Target, a phosphotyrosine protein phosphatase I domain-containing protein from Bacteroidota: MKLNSILVISRGKASLGRMFQGYLQYFNKGDIQITVASTDIRTIHPLALDVMFEDGIELNQNLTVDFNKNILKTFDYIYILGYVAPEIIESLNGIPFEQYEITDPLKSDSYLNTLERYHTAREEIKKICIDLAGSFNLVKS

Starting binder, a nanobody numbered sequentially along its chain: EVQLVESGGGVVQPGGSLRLSCVASRINFRLSSMAWYRQTPGNQRDWLATILSSGNPYYADSVKGRFTVSRDNAKNTVYLQMNSLRPEDTALYYCRDNLLGYWGQGTLVTVSS

Predicted complex (target, then binder):
């Protein structure tokens, strides 16, 4: 089966969801629509832009949309980055999804400074997206 | 090519138990959310349970408390433990690789009174 549309749900700041979208779009050259939704409409944190640009990815002009339970059924697959309220997961009701626990660089109690935490998050997201691209590119025939 | 093979179906009395297995090959199983569905003749496939790559399980209300999904990533296998079976659980049971959208061929479960 071919994936046509992906929703990425990112709680709080949209930075991680947009970083995920950036790598997933970069590694996946197919006609997959990737939408990022957040519980808050937020600009991307400057450090997220910086670390992605260092890796040759300029995050695109697609705006993060407000999360809305009514749009869930319009997507073939859902990625949840971090924690979301349990009722959001219940509303998926069998829609395929995956969840990744990516440490929020702004909420980490690590001794690392914030830039270092964004580099760490970038590498976590990059590794996930490379692995996913390997799986998706099985269908690139 | 991805292949999913279900097994463990059979005939069981009401109140009985069965454990289904689904062995996956040629996938990045550790990355995939896996699911179980069932189908009766003339109906669409009904979602029963999902297990994320992390091992976190989620269930449809109709089977919550009676069915348990689990996975063994070392064996590329997902399981469905079905307890307190009822005649309405009679169906063809499928596993699904949610990441790539592949289906198994199904294993038949018959609960006969």
């Amino acid at each position: 089966m071919k994936l046509n549309s992906i929703l990425v749900i990112s709680r709080g700041k949209a930075s991680l969801g947009r970083m995920f979208q950036g790598y997933l779009q970069y590694f996946n050259k197919g006609d997959i629509q990737i939408t990022v939704a957040s519980t808050d409409i937020r600009t991307i944190h400057p450090l997220a832009l910086d670390v992605m640009f260092e890796d040759g990815i300029e995050l695109n002009q697609n705006l993060t949309v407000d999360f809305n339970k009514n749009i869930l059924k319009t997507f073939d697959y859902i990625y949840i980055l971090g924690y979301v309220a349990p009722e959001i997961i219940e509303s998926l009701n069998g829609i395929p999804f995956e969840q990744y626990e990516i440490t929020d660089p702004l909420k980490s109690d690590s001794y690392l400074n914030t830039l270092e935490r964004y580099h760490t998050a970038r590498e976590e997201i990059k590794k996930i997206c490379i692995d996913l691209a390997g799986s998706f590119n099985l269908v690139k025939s | 090519e991805v292949q999913l093979v279900e097994s463990g179906g059979g005939v069981v009395q009401p109140g009985g138990s069965l454990r289904l297995s689904c062995v996956a090959s040629r996938i990045n199983f550790r990355l995939s959310s896996m699911a179980w569905y069932r189908q009766t003749p003339g109906n669409q496939r009904d979602w029963l349970a999902t297990i994320l790559s992390s091992g976190n399980p989620y269930y449809a209300d109709s089977v919550k408390g009676r069915f348990t999904v689990s996975r063994d990533n070392a064996k590329n296998t997902v399981y469905l433990q079905m307890n307190s079976l009822r005649p309405e659980d009679t169906a063809l049971y499928y596993c699904r690789d949610n990441l790539l959208g592949y289906w198994g061929q199904g294993t038949l479960v018959t609960v006969s009174s």

The site combines a target strand carrying Phe97 and Glu98, the loop before it, and a helix carrying Asp131, Leu132 and Ser135. The binder's CDR2 covers the strand, CDR1 spans strand and helix, CDR3 meets target Pro96, Leu132 and Phe136, and framework Trp47 rests on the loop. All structures and outcomes here are computed rather than measured, and real binding may differ.

In the first trial, the binder with S32K and Y58L is predicted to underperform the starting sequence by a wide margin. Binder Ser32 only grazes target Glu98, whereas Tyr58 lies against the target's Ile89 and Phe97. The variant has no reliable pose; either the lost aromatic ring or the long, charged lysine could be responsible.

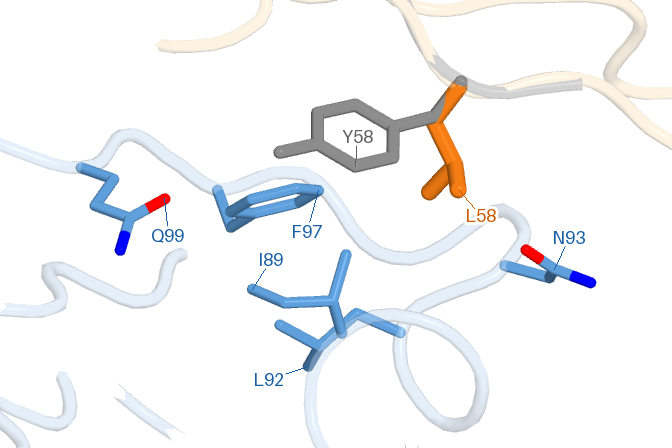
Y58L near target Ile89 and Phe97, with the old side chain gray, the new one orange and target residues blue. Dashes in these pictures mark polar contacts in a single prediction; only those that persist from model to model count as bonds in the text.

It would seem that L31I, N56R and Y58F together leave predicted affinity lower. Binder Ile31 adds target Leu132 to its Asp131 contact, Arg56 forms a hydrogen bond to target Gln99 where asparagine had no stable partner, and Phe58 keeps the tyrosine's packing. Binder Asn98 also reaches target Tyr77. These added contacts do not explain the decline.

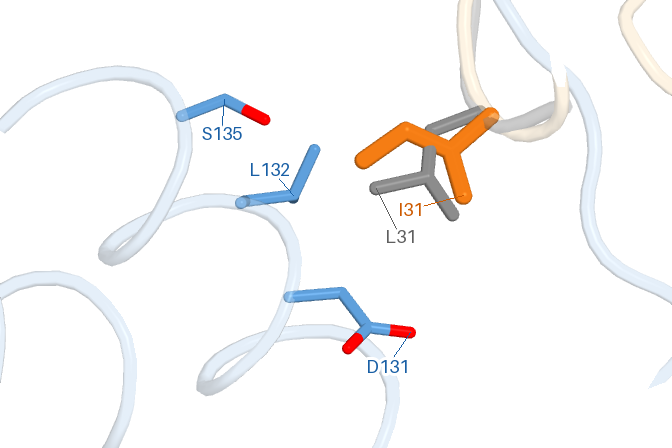
L31I beside target Asp131, Leu132 and Ser135.

The modelled outcome of L52F with S54N is a large loss of binding. Binder Leu52 sits against target Phe97 and Glu98, while Ser54 has no lasting contact. The variant cannot be placed with confidence, perhaps because a rigid ring does not fit where leucine meets the strand.

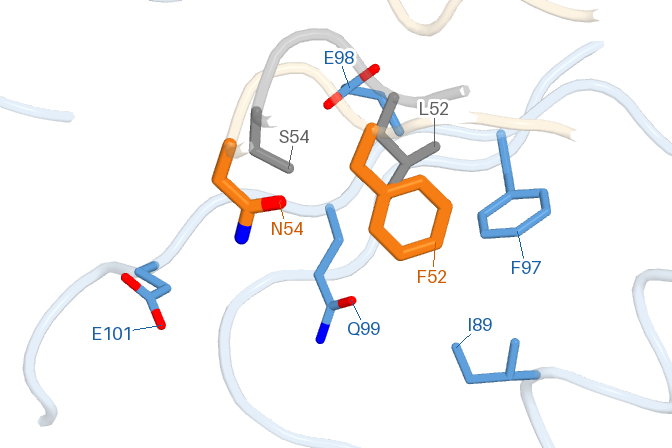
L52F and S54N near target Phe97, Glu98 and Gln99.

The binder with L31N and L52F is expected to fall far short of the parent sequence, which is still the starting one. No dependable pose remains. Phe52 is again a suspect, although the polar asparagine may also disturb the packing of binder position 31 against target Asp131.

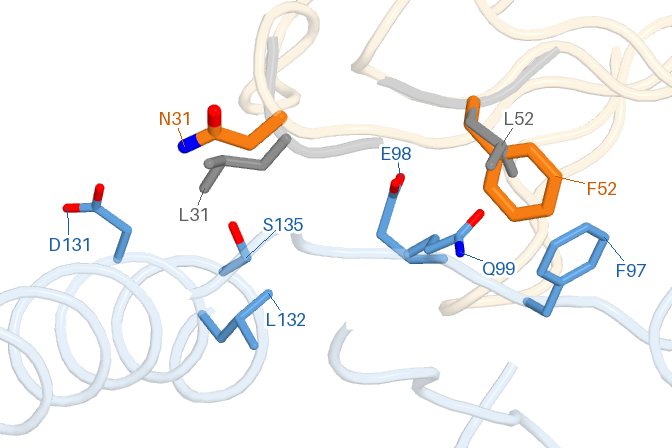
L52F and L31N laid onto the parent's pose, with target Phe97, Glu98 and Asp131.

On its own, L99F appears to leave computed affinity far lower. Binder Leu99, in CDR3, nestles against target Leu132 and Phe136, and the phenylalanine variant finds no convincing pose. Both side chains are hydrophobic, so this patch probably selects for size and shape as well.

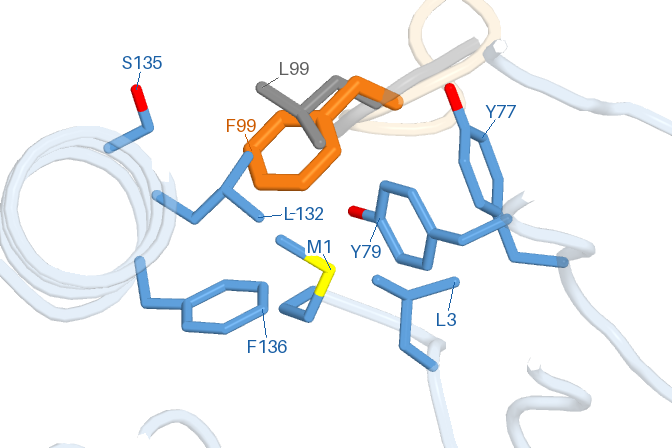
L99F among target Tyr77, Leu132 and Phe136.

The predicted outcome of N28T with Y58L is a steep loss of binding. Binder Asn28 hydrogen-bonds to target Ser135, and Tyr58 covers the target's Ile89 and Phe97; with both replaced, the pose is uncertain. Leu58 recurs from the first trial, suggesting that this surface prefers a ring, though neither trial isolates the mutation.

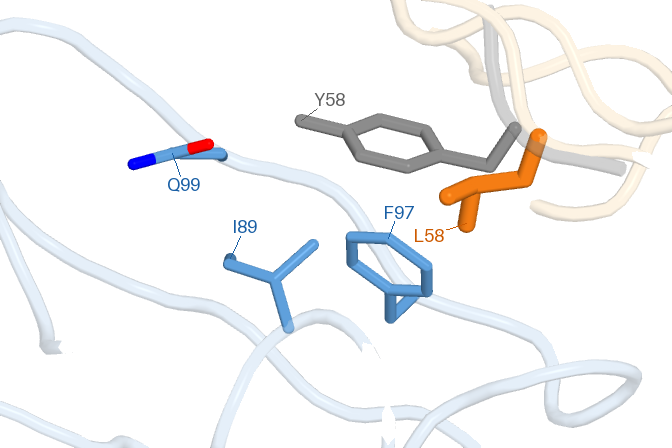
Y58L with target Ile89, Phe97 and Gln99.

The binder with S53N, N98V and L99V greatly underperforms the parent sequence in the prediction and has no settled pose. Binder Ser53 originally hydrogen-bonds to target Glu98, and Asn98 leans on target Pro96. Valine at binder position 99 may be too short for the leucine's hydrophobic patch, but the effects cannot be separated.

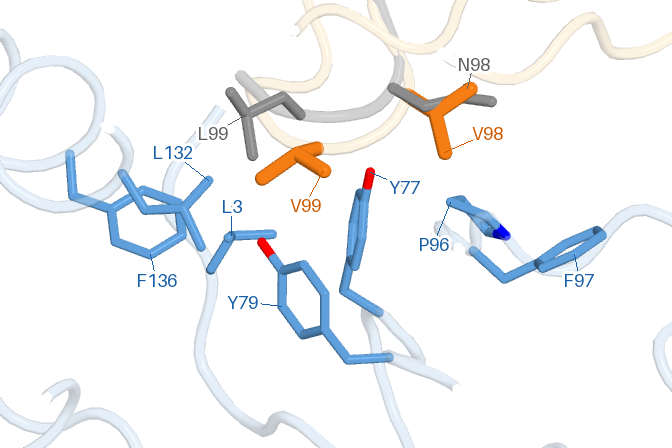
L99V and N98V laid onto the parent's pose, near target Pro96, Leu132 and Phe136.

It would seem that S33Y and L99W leave modelled affinity much lower, again without a trustworthy pose. Binder Ser33 hydrogen-bonds to the backbone of target Phe97, a close approach that tyrosine could obstruct. Tryptophan at binder position 99 may fit poorly beside target Phe136, as phenylalanine appears to.

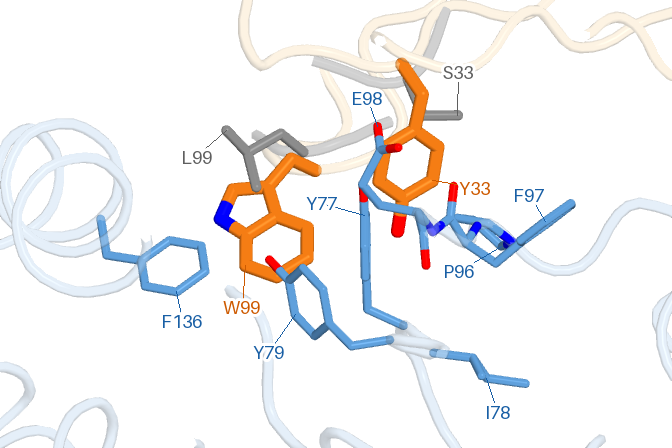
L99W and S33Y laid onto the parent's pose, with target Tyr77, Phe97 and Phe136.

The computed outcome of S33N with L52N is a large loss of binding. Both binder positions meet target Phe97 in the parent sequence, and the variant's placement is unresolved. Asparagine may upset the serine's hydrogen-bond geometry, substitute poorly for the leucine's nonpolar surface, or both.

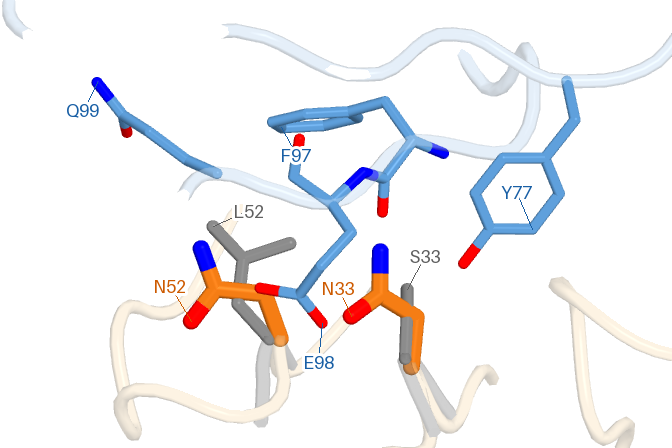
S33N and L52N laid onto the parent's pose, beside target Phe97 and Glu98.

The binder with R26L and L31I is predicted to outbind the parent sequence. Binder Arg26 has no stable partner, and Leu26 merely brushes target Leu138. Ile31 again touches both Asp131 and Leu132 on the target, so its branched shape may suit the helix. However, L31I also appears in the second trial's decline, so the accompanying mutations evidently matter. Both mutations are carried forward.

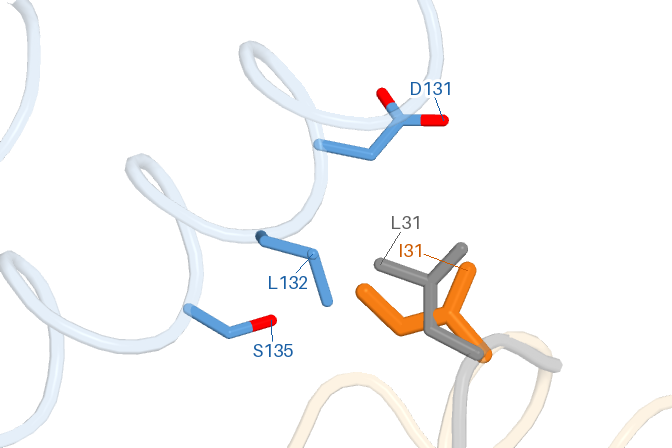
L31I against target Asp131, Leu132 and Ser135.

Together, S53T, N98Q and L100A seem to leave predicted affinity higher than the new parent's. Binder Thr53 keeps the hydrogen bonds to target Glu98 and adds packing against it, plausibly through its extra methyl group. In the parent sequence, binder Asn98 touches target Tyr77 and Pro96, and Leu100 touches target Phe136 and Val139; Gln98 retains only Pro96, and Ala100 only Val139.

Elsewhere, binder Ser33 gains a hydrogen bond to target Tyr77, Ile31 trades target Asp131 for Ser135, and Leu99 loses target Leu132. The interface appears to resettle, with no single mutation clearly responsible. All three join the parent sequence.

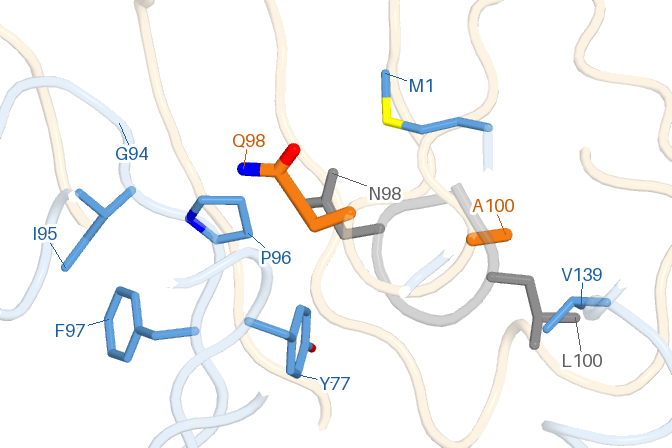
N98Q and L100A near target Tyr77, Pro96 and Val139.

The expected outcome of S32A is a loss of binding. Binder Ser32 lightly touches target Tyr77 and Glu98, whereas alanine holds no contact. Binder Ile31 also loses target Ser135, though Ser33 gains a hydrogen bond to target Glu98. The hydroxyl of Ser32 may help position CDR1, and the serine stays.

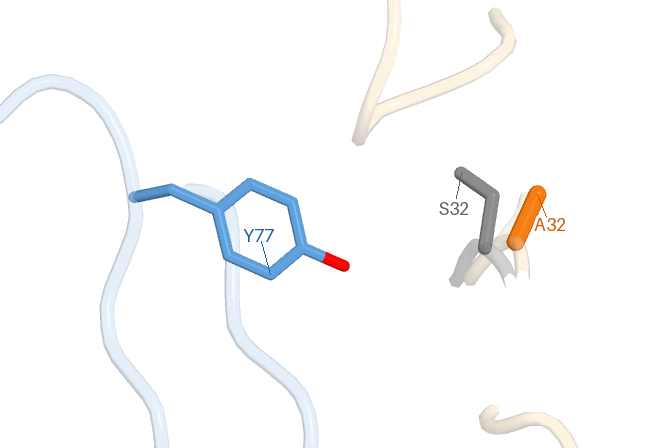
S32A beside target Tyr77.

The binder with L52F, Q98N and L99F is predicted to trail the parent sequence badly, with no credible pose. Binder Leu52 lies on the target strand, Gln98 on target Pro96, and Leu99 now on target Tyr77 and Phe136. Since Q98N only restores the starting residue, the two rings are the likelier cause.

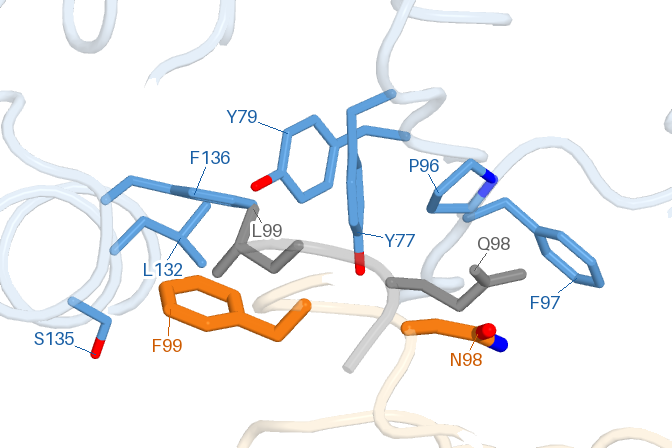
L99F and Q98N among target Tyr77, Pro96 and Phe136.

It would seem that Y102L leaves computed affinity higher. Binder Tyr102, in CDR3, only skims target Met1, Val139 and Ser141, and leucine makes no persistent contact. The contacts do not account for the gain, although less bulk at the rim might help CDR3 settle. The mutation is kept.

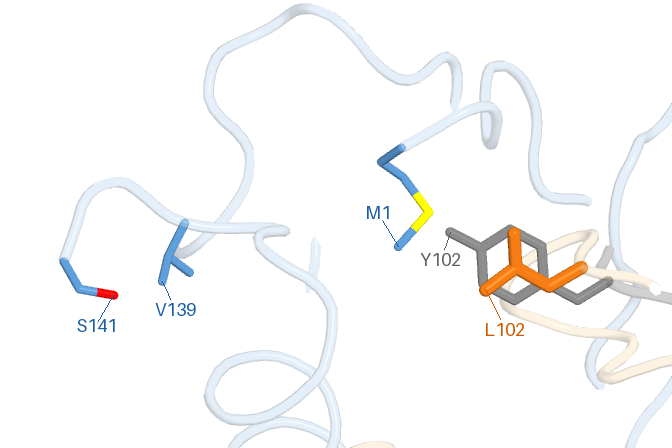
Y102L with target Met1, Val139 and Ser141.

The modelled outcome of L52F with T53S is a large loss of binding. Binder Leu52 and Thr53 together hold target Phe97 and Glu98, and the variant has no well-defined pose. Serine supports a pose in earlier designs, so suspicion again falls mainly on Phe52.

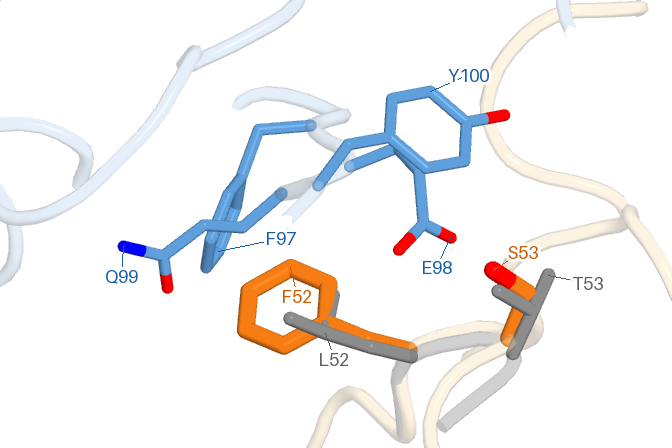
L52F and T53S laid onto the parent's pose, near target Phe97 and Glu98.

The best design carries R26L, L31I, S53T, N98Q, L100A and Y102L, and is predicted to bind far better than the starting nanobody: EVQLVESGGGVVQPGGSLRLSCVASLINFRISSMAWYRQTPGNQRDWLATILTSGNPYYADSVKGRFTVSRDNAKNTVYLQMNSLRPEDTALYYCRDQLAGLWGQGTLVTVSS

Its interface is modelled with confidence. Binder Arg30 forms a salt bridge with target Asp131, Asn28 now rests against target Ser135, and the binder's Ser33, Gln98 and Leu99 converge on target Tyr77.

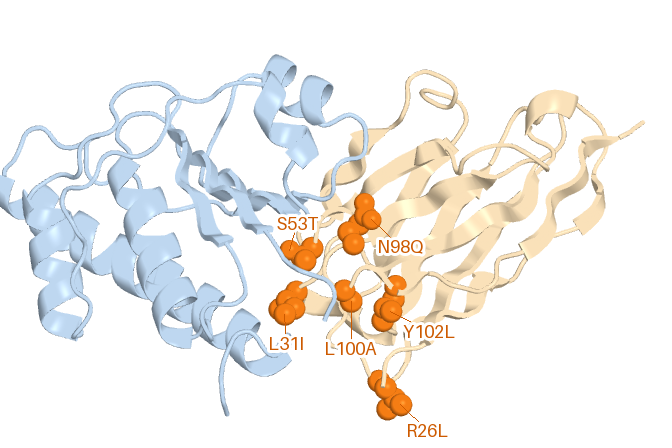
The final complex, with the target pale blue, the binder pale orange and the mutated side chains as orange spheres.

The predictions favor a binder that meets the target's strands with small hydroxyl side chains: Ser33 for target Tyr77 and the Phe97 backbone, Ser32 beside it, and Thr53 for target Glu98. Around these they favor closely fitted packing, with Leu52 on target Phe97, Leu99 on target Tyr77 and Phe136, Ile31 on the helix, Trp47 on the loop and a ring at position 58 over target Ile89. Smaller side chains at binder positions 100 and 102 accompany predicted gains.

They disfavor Phe99 and Ala32 in the binder, each tested alone, and every combination that includes Phe52, Leu58, another replacement of Leu99 or a larger residue at position 33. At this site, shape appears to matter more than added bulk or added contacts.